The target was an HPF/RaiA family ribosome-associated protein from a Planctomycetota bacterium.

Target sequence: MQIQINSPQIQLPDALREFIERNTTEHLGHHAGMLTRIEVHLSDTNANKGGVDKRCLMEARPRGMDPLVAEHEATEFKEAFKGALDKLQRVLEKRFGKLSARERGLTE

Starting nanobody, numbered sequentially along the chain: QVQLVESGGGLVQAGGSLRLSCAASGSLGSMLLAGWYRQAPGKQREVVATSASAGDTDYADSVKGRFTISRDNDKNTVDLQMNNLKPEDTADYYCRAYLAYGGRPLEEYWGQGTQVTVSS

Predicted starting complex, target first:
Amino acid sequence: MQIQINSPQIQLPDALREFIERNTTEHLGHHAGMLTRIEVHLSDTNANKGGVDKRCLMEARPRGMDPLVAEHEATEFKEAFKGALDKLQRVLEKRFGKLSARERGLTE
Amino acid sequence: QVQLVESGGGLVQAGGSLRLSCAASGSLGSMLLAGWYRQAPGKQREVVATSASAGDTDYADSVKGRFTISRDNDKNTVDLQMNNLKPEDTADYYCRAYLAYGGRPLEEYWGQGTQVTVSS
């Protein structure tokens, strides 16, 4: 499954990059046949020193369909990513859960 | 060119209701993630409610049970039903969305805002 990580204004530590790649594959990999790629966009949206809005926008790109997207903000990028991943997982299950169940022989 | 256009703001007494509407004008794509934000005078802009493309919704604690976000993907609209309004809800309300444009990167769009004033 192709995973693109975009963090244009952020030095992304190797450990966090690996965490993102591993957890995205672990939680969303069963949808890989439906997707051309997953994009992970990290940004810092907070101009204030005391409030911290690290943002993670995740896009799943299905073949022949509009992207499915989820977004989460948190004080840390790891938590912004985990929140976005959880939301995107629910979005994908809602969209493709019927097809995935059919493919595994589960009820519809 | 794409514009988000808000409507439905105004003056209302405490306990009253308003419905805000946001439409994408001139859009070539679908509204993928949309929401409403507000900014009271002297305060930072804050999230009120968001709606993801698969129907997942999220609300600020201060509005749970009183506000309902809904969207119509055919009309490219996102609405905010505001019930049991309180003076603390007085703010400029802004529509925000990501729109799909073929294979182009998603871009964030904001409306110009609509004023809601709740009098006690």

All structures, and the effect of every edit on binding, were predicted by computation rather than measured.

## Mutant 1

Changing L to G at position 32, in the binder's CDR1, made predicted binding much weaker. The leucine had rested against target P67 and V69, and without it the binder could not be placed reliably. Glycine probably removed needed hydrophobic contact and may have loosened the loop. The starting sequence remained the working design.

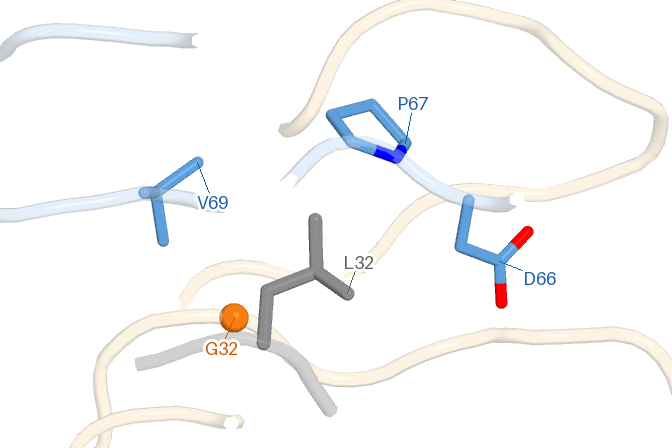
L to G at position 32 near target D66, P67 and V69, with the old side chain gray, the new residue orange and target residues blue. Throughout, dashed lines are the polar contacts of just the one model drawn; a bond that most other predictions lack is treated as absent in the text.

## Mutant 2

The edit D to E at position 56, in CDR2, was predicted to strengthen binding and was kept. Glutamate preserved the salt bridge to target R90 and added packing against R90 and V91. Its extra methylene plausibly let it lie along this helix while still reaching the charge.

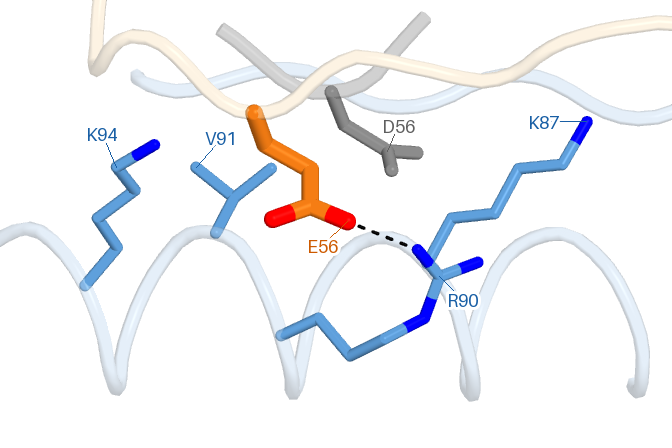
D to E at position 56 beside target K87, R90, V91 and K94.

## Mutant 3

Combining E to D at position 56 with R to E at position 104, in CDR3, lowered predicted affinity, and neither edit was kept. Binder E104 formed salt bridges with target R37 and R61, whereas arginine had only grazed R61. Binder D56, however, traded its contacts with target R90 and V91 for a salt bridge to K94, a loss that may have outweighed the gain.

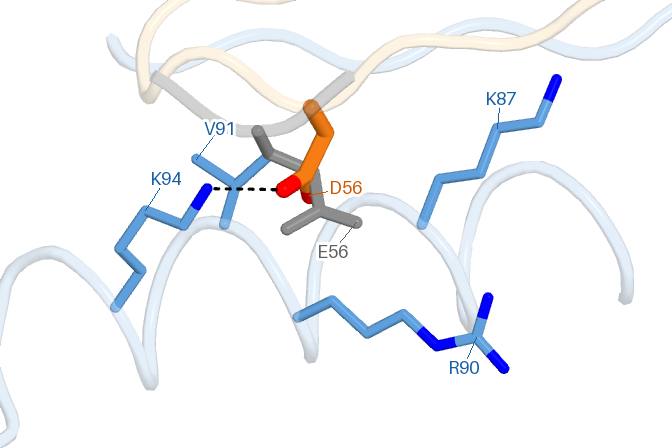
E to D at position 56 beside target K87, R90, V91 and K94.

## Mutant 4

E to D at position 56, together with Y to W at position 98 in CDR3, was strongly disfavored by the calculation and discarded. The tyrosine had lain against target L57 and E71 and hydrogen-bonded to E71. No dependable complex emerged, so the bulkier ring's effect could not be separated from the shorter acid's.

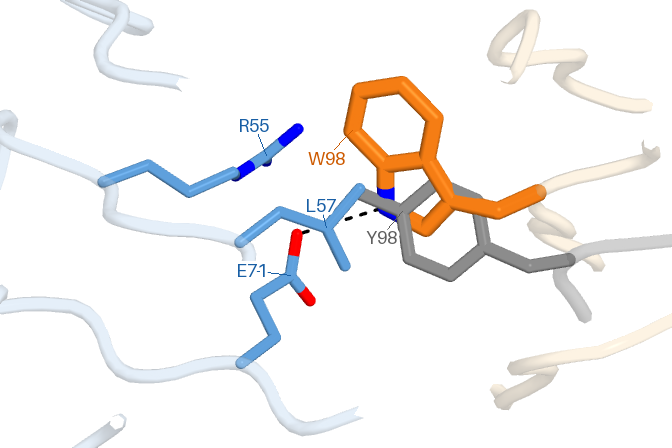
Y to W at position 98 near target R55, L57 and E71.

## Mutant 5

A mutant with L to G at position 32 and S to A at position 53, in CDR2, was predicted to bind far more weakly and was dropped. Its placement was uncertain. Binder S53 had only brushed target P67 and L68, and losing the leucine, as in mutant 1, was probably enough to explain the result.

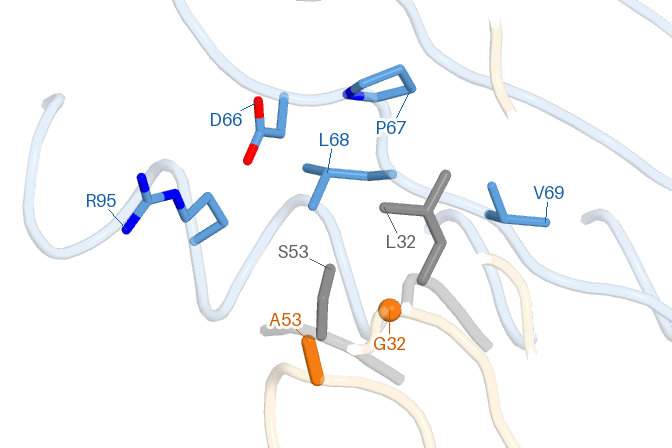
L to G at position 32 and S to A at position 53 near target D66, P67, L68 and V69.

## Mutant 6

With L to H at position 106, in CDR3, predicted affinity was lower, so leucine stayed. Histidine replaced packing against target E59 with hydrogen bonds to E59 and R61, while CDR1 and CDR2 lost some contacts. Polar groups must shed water to pair, and these bonds may not have repaid that cost.

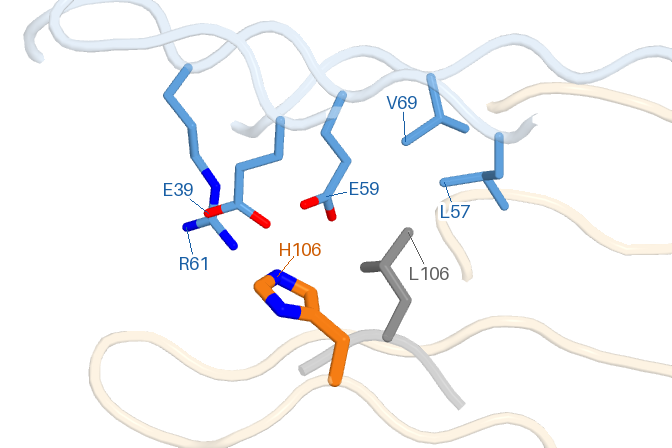
L to H at position 106 near target L57, E59 and R61.

## Mutant 7

G to R at position 55, in CDR2, and R to L at position 104 together weakened predicted binding and were set aside. The glycine's backbone hydrogen bond to target K94 disappeared, and the new arginine sat near target K98, suggesting charge repulsion. Binder position 104 remained at the fringe of the interface.

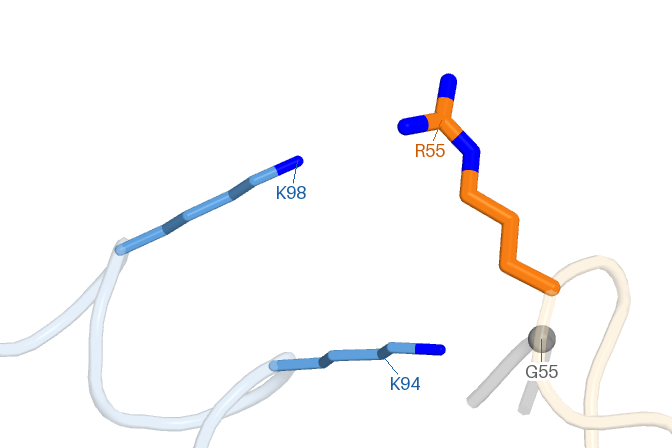
G to R at position 55 near target K94 and K98.

## Mutant 8

The calculation favored R to H at position 96 with A to T at position 100, and both CDR3 edits entered the working design. Histidine gave up a salt bridge to target E71 but relieved a like-charge approach to target R55. Threonine reached target P67, where alanine had made no lasting contact, and binder Y37 gained a hydrogen bond to target E71. Either edit could have contributed.

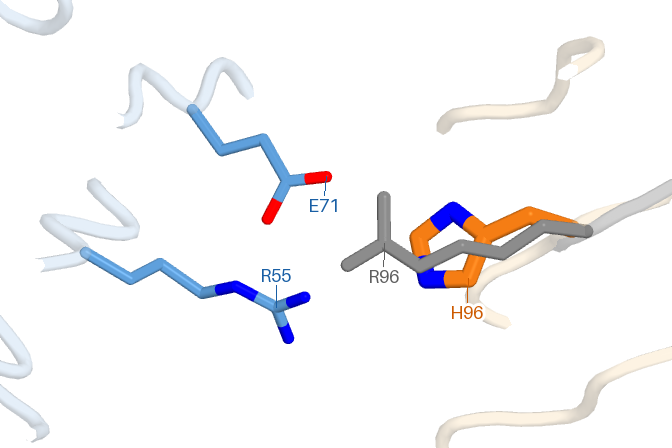
R to H at position 96 near target R55 and E71.

## Mutant 9

L to F at position 33, in CDR1, plus P to R at position 105, in CDR3, gave weaker predicted binding, and the pair was not retained. Phenylalanine kept leucine's contacts with target V69 and E71 but lost A70, while binder position 105 stayed peripheral. Binder S53 gained hydrogen bonds to target V69, but other CDR2 links to target R90 and K94 were lost.

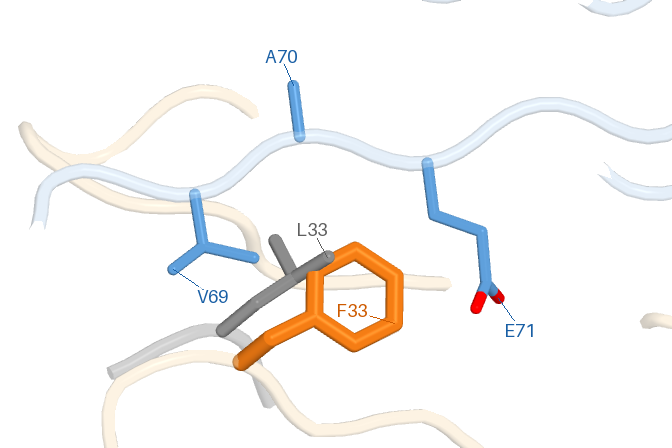
L to F at position 33 beside target V69, A70 and E71.

## Mutant 10

The reversion H to R at position 96 was predicted to weaken binding, so histidine stayed. The salt bridge to target E71 returned, along with the proximity to target R55, and binder R45 lost its salt bridge to target E73. Histidine was thus preferred in this background, perhaps because arginine's pairing came at an electrostatic price.

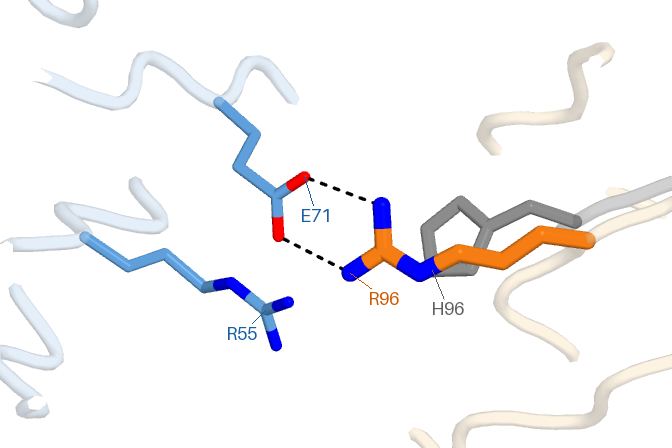
H to R at position 96 near target R55 and E71.

## Mutant 11

Pairing H to R at position 96 with R to E at position 104 made predicted affinity much lower, leaving the working design unchanged. Binder R96 again bridged to target E71 but now pressed against target R55, and binder E56 lost its packing with target R90. Binder E104 scarcely reached target R61. These changes only partly explained so large a drop.

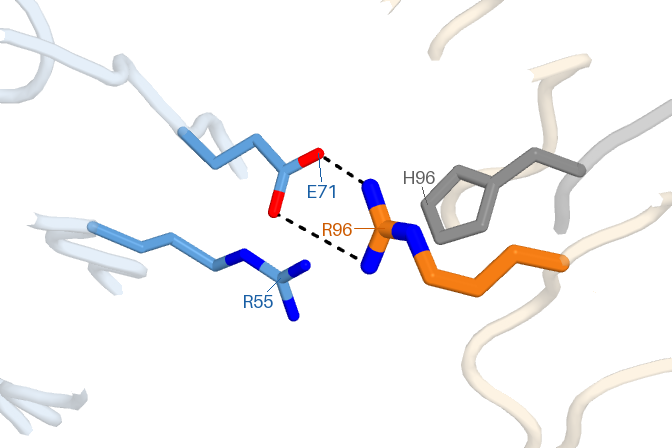
H to R at position 96 beside target R55 and E71.

## Mutant 12

Alone, L to F at position 33 was heavily disfavored by the calculation and was not kept. Leucine had fitted against target V69, A70 and E71, whereas the mutant had no reliable binding arrangement. The rigid ring may have been hard to accommodate in this background.

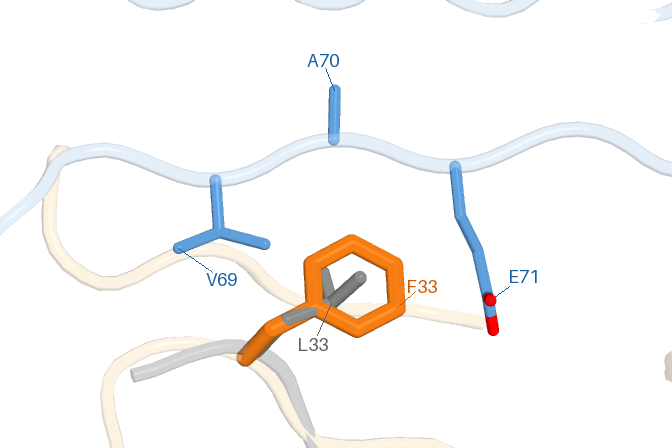
L to F at position 33, overlaid on the earlier pose, beside target V69, A70 and E71.

## Mutant 13

This mutant combined L to F at position 33, G to Q at position 55 and H to R at position 96. It was predicted to bind more tightly and became the working design. Binder F33 lay against target E71, binder R96 regained its salt bridge there, and binder Q55 only skimmed target K94.

Meanwhile, binder A52 met target A70, and binder S53 packed against target L68 and formed a backbone hydrogen bond with V69. Closer seating of CDR2 along this strand may have explained the gain. Both F33 and R96 had been disfavored singly, so their effects evidently depended on the accompanying edits.

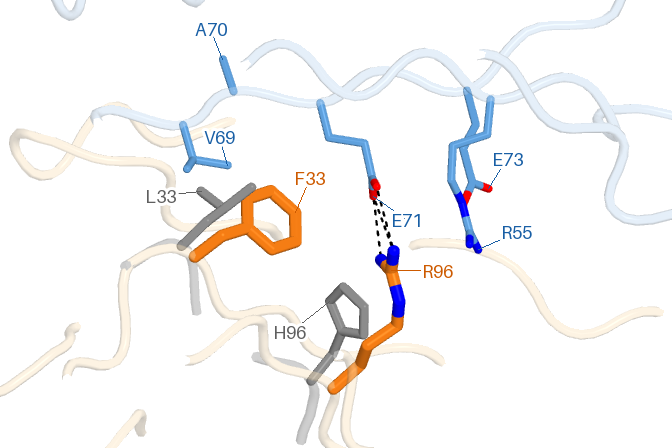
L to F at position 33 and H to R at position 96 near target R55, V69, A70 and E71.

## Mutant 14

Predicted binding was much weaker after A to N at position 54, D to E at position 58 and Y to N at position 98, and all were discarded. Binder N54 lost alanine's packing with target V91 and K94, and binder E58 kept only the salt bridge to target K87. Binder N98 still touched target L57 but hydrogen-bonded to R55 instead of E71. The binder shifted and lost its backbone bond to target V69, with no single edit clearly responsible.

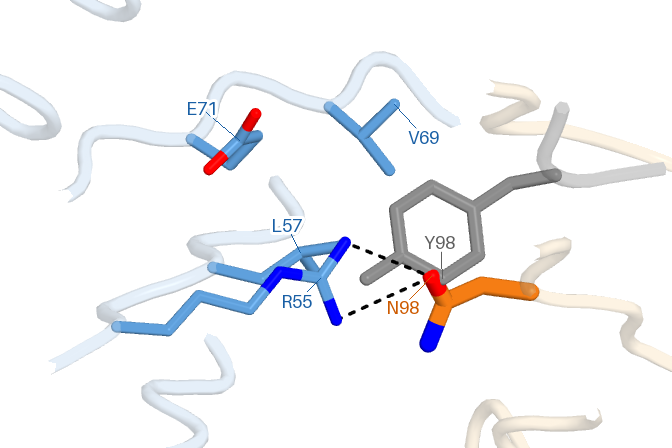
Y to N at position 98 near target R55, L57, V69 and E71.

## Mutant 15

F to D at position 33, Y to K at position 98 and R to K at position 104 sharply lowered predicted affinity and were dropped. No trustworthy pose was found. The aromatic rings had covered target L57 and E71, and replacing them with charged groups probably sacrificed that packing.

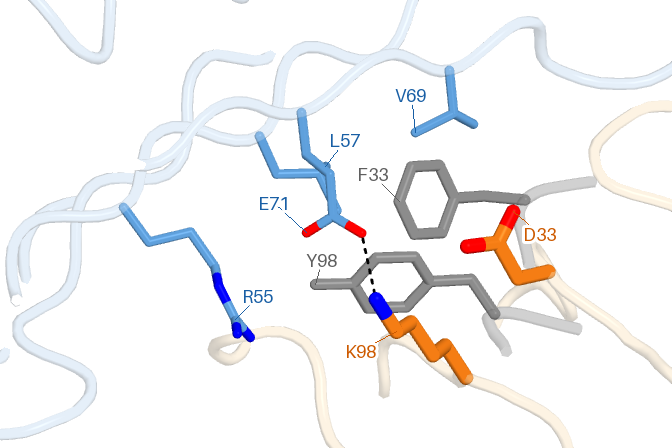
Y to K at position 98 and F to D at position 33 near target R55, L57, V69 and E71.

## Mutant 16

L to V at position 32, R to G at position 96 and R to I at position 104 were together predicted to weaken binding greatly, and none was kept. The complex was too uncertain to interpret. Valine may have fallen short of target D66 and P67, which leucine had reached, and glycine could not supply the salt bridge to target E71.

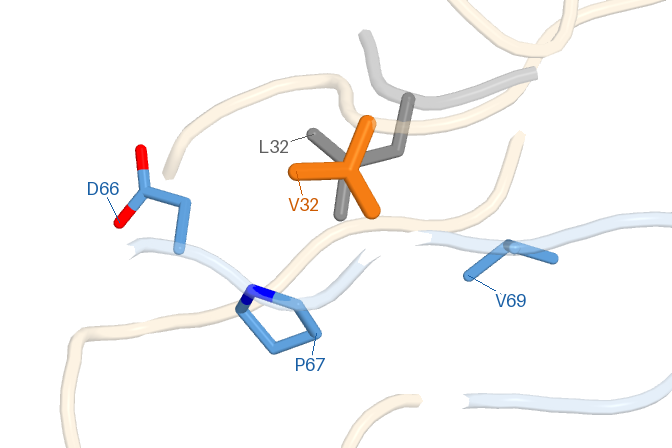
L to V at position 32 near target D66, P67 and V69.

## Mutant 17

With S to R at position 30, in CDR1, and Y to L at position 98, predicted affinity was higher, and both edits were carried forward. Arginine turned a hydrogen bond with target D66 into a salt bridge. Leucine kept the packing against target L57 but gave up tyrosine's contacts with E71. The hydroxyl thus appeared dispensable here, although neither edit could be credited alone.

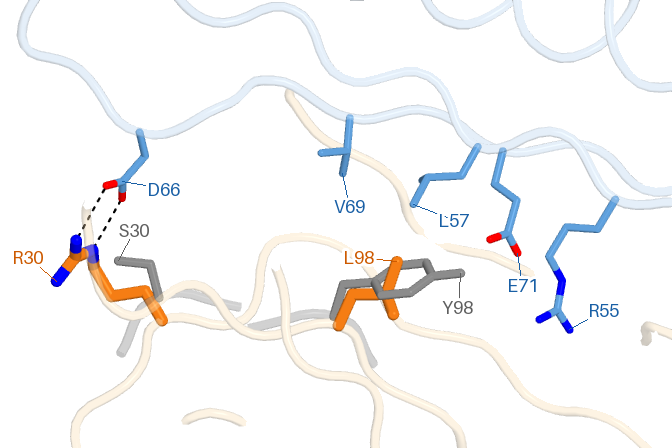
Y to L at position 98 and S to R at position 30 near target L57, D66 and E71.

## Mutant 18

The edit S to I at position 53 made predicted binding far weaker, so serine stayed. It had nestled against target L68 and V91 and hydrogen-bonded to the V69 backbone through both its own backbone and its hydroxyl. Isoleucine retained only a glancing contact with L68, probably because its branched side chain lacked the hydroxyl and held the loop away.

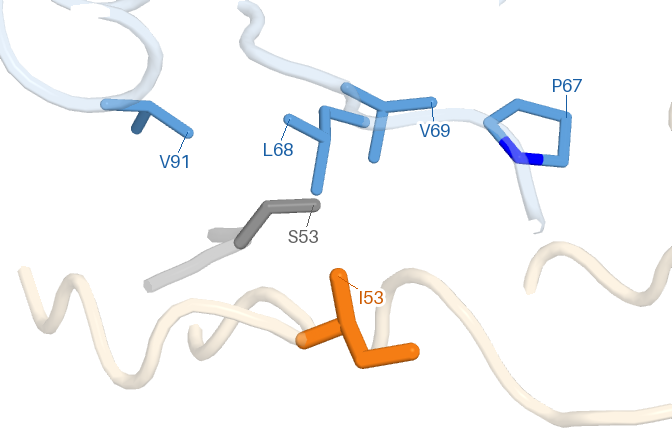
S to I at position 53 near target P67, L68, V69 and V91.

## What the predictions favored

The best design was mutant 17, with much stronger predicted binding than the starting nanobody. It differed from the start in carrying R30, F33, Q55, E56, L98 and T100.

Final sequence: QVQLVESGGGLVQAGGSLRLSCAASGSLGRMLFAGWYRQAPGKQREVVATSASAQETDYADSVKGRFTISRDNDKNTVDLQMNNLKPEDTADYYCRALLTYGGRPLEEYWGQGTQVTVSS

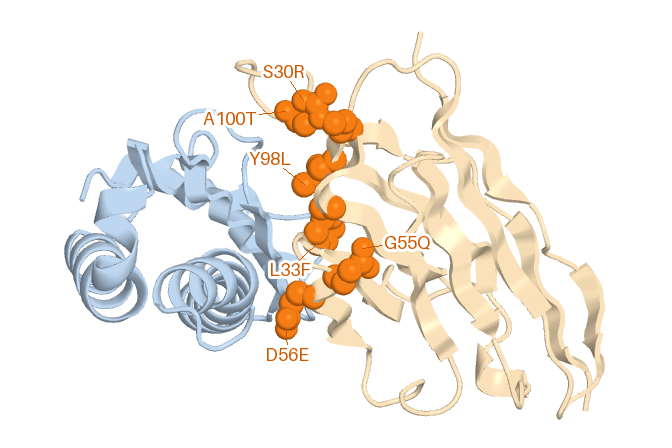
The final complex, with the target pale blue, the binder pale orange and side chains that differ from the start as orange spheres.

The predictions favored a binder that covered the target's exposed strands and adjoining loop with nonpolar side chains: binder L32 on target P67 and V69, F33 on target E71, L98 on target L57 and L106 on target E59. Small residues at binder positions 52 to 54 suited the close approach to strand and helix, especially a serine at 53 bonded to the target V69 backbone.

Complementary charges surrounded this core. Binder E56 and D58 faced K87, R90 and K94 on the target helix, with the longer acid preferred at 56. Binder R30, R96 and E108 paired with target D66, E71 and R55, respectively.

The calculation disfavored glycine at binder position 32, isoleucine at 53 and histidine at 106, as well as combinations placing arginine at 55 or charges at 33 and 98. Preferences at positions 33 and 96 changed with the surrounding sequence, so those residues were best judged in combination.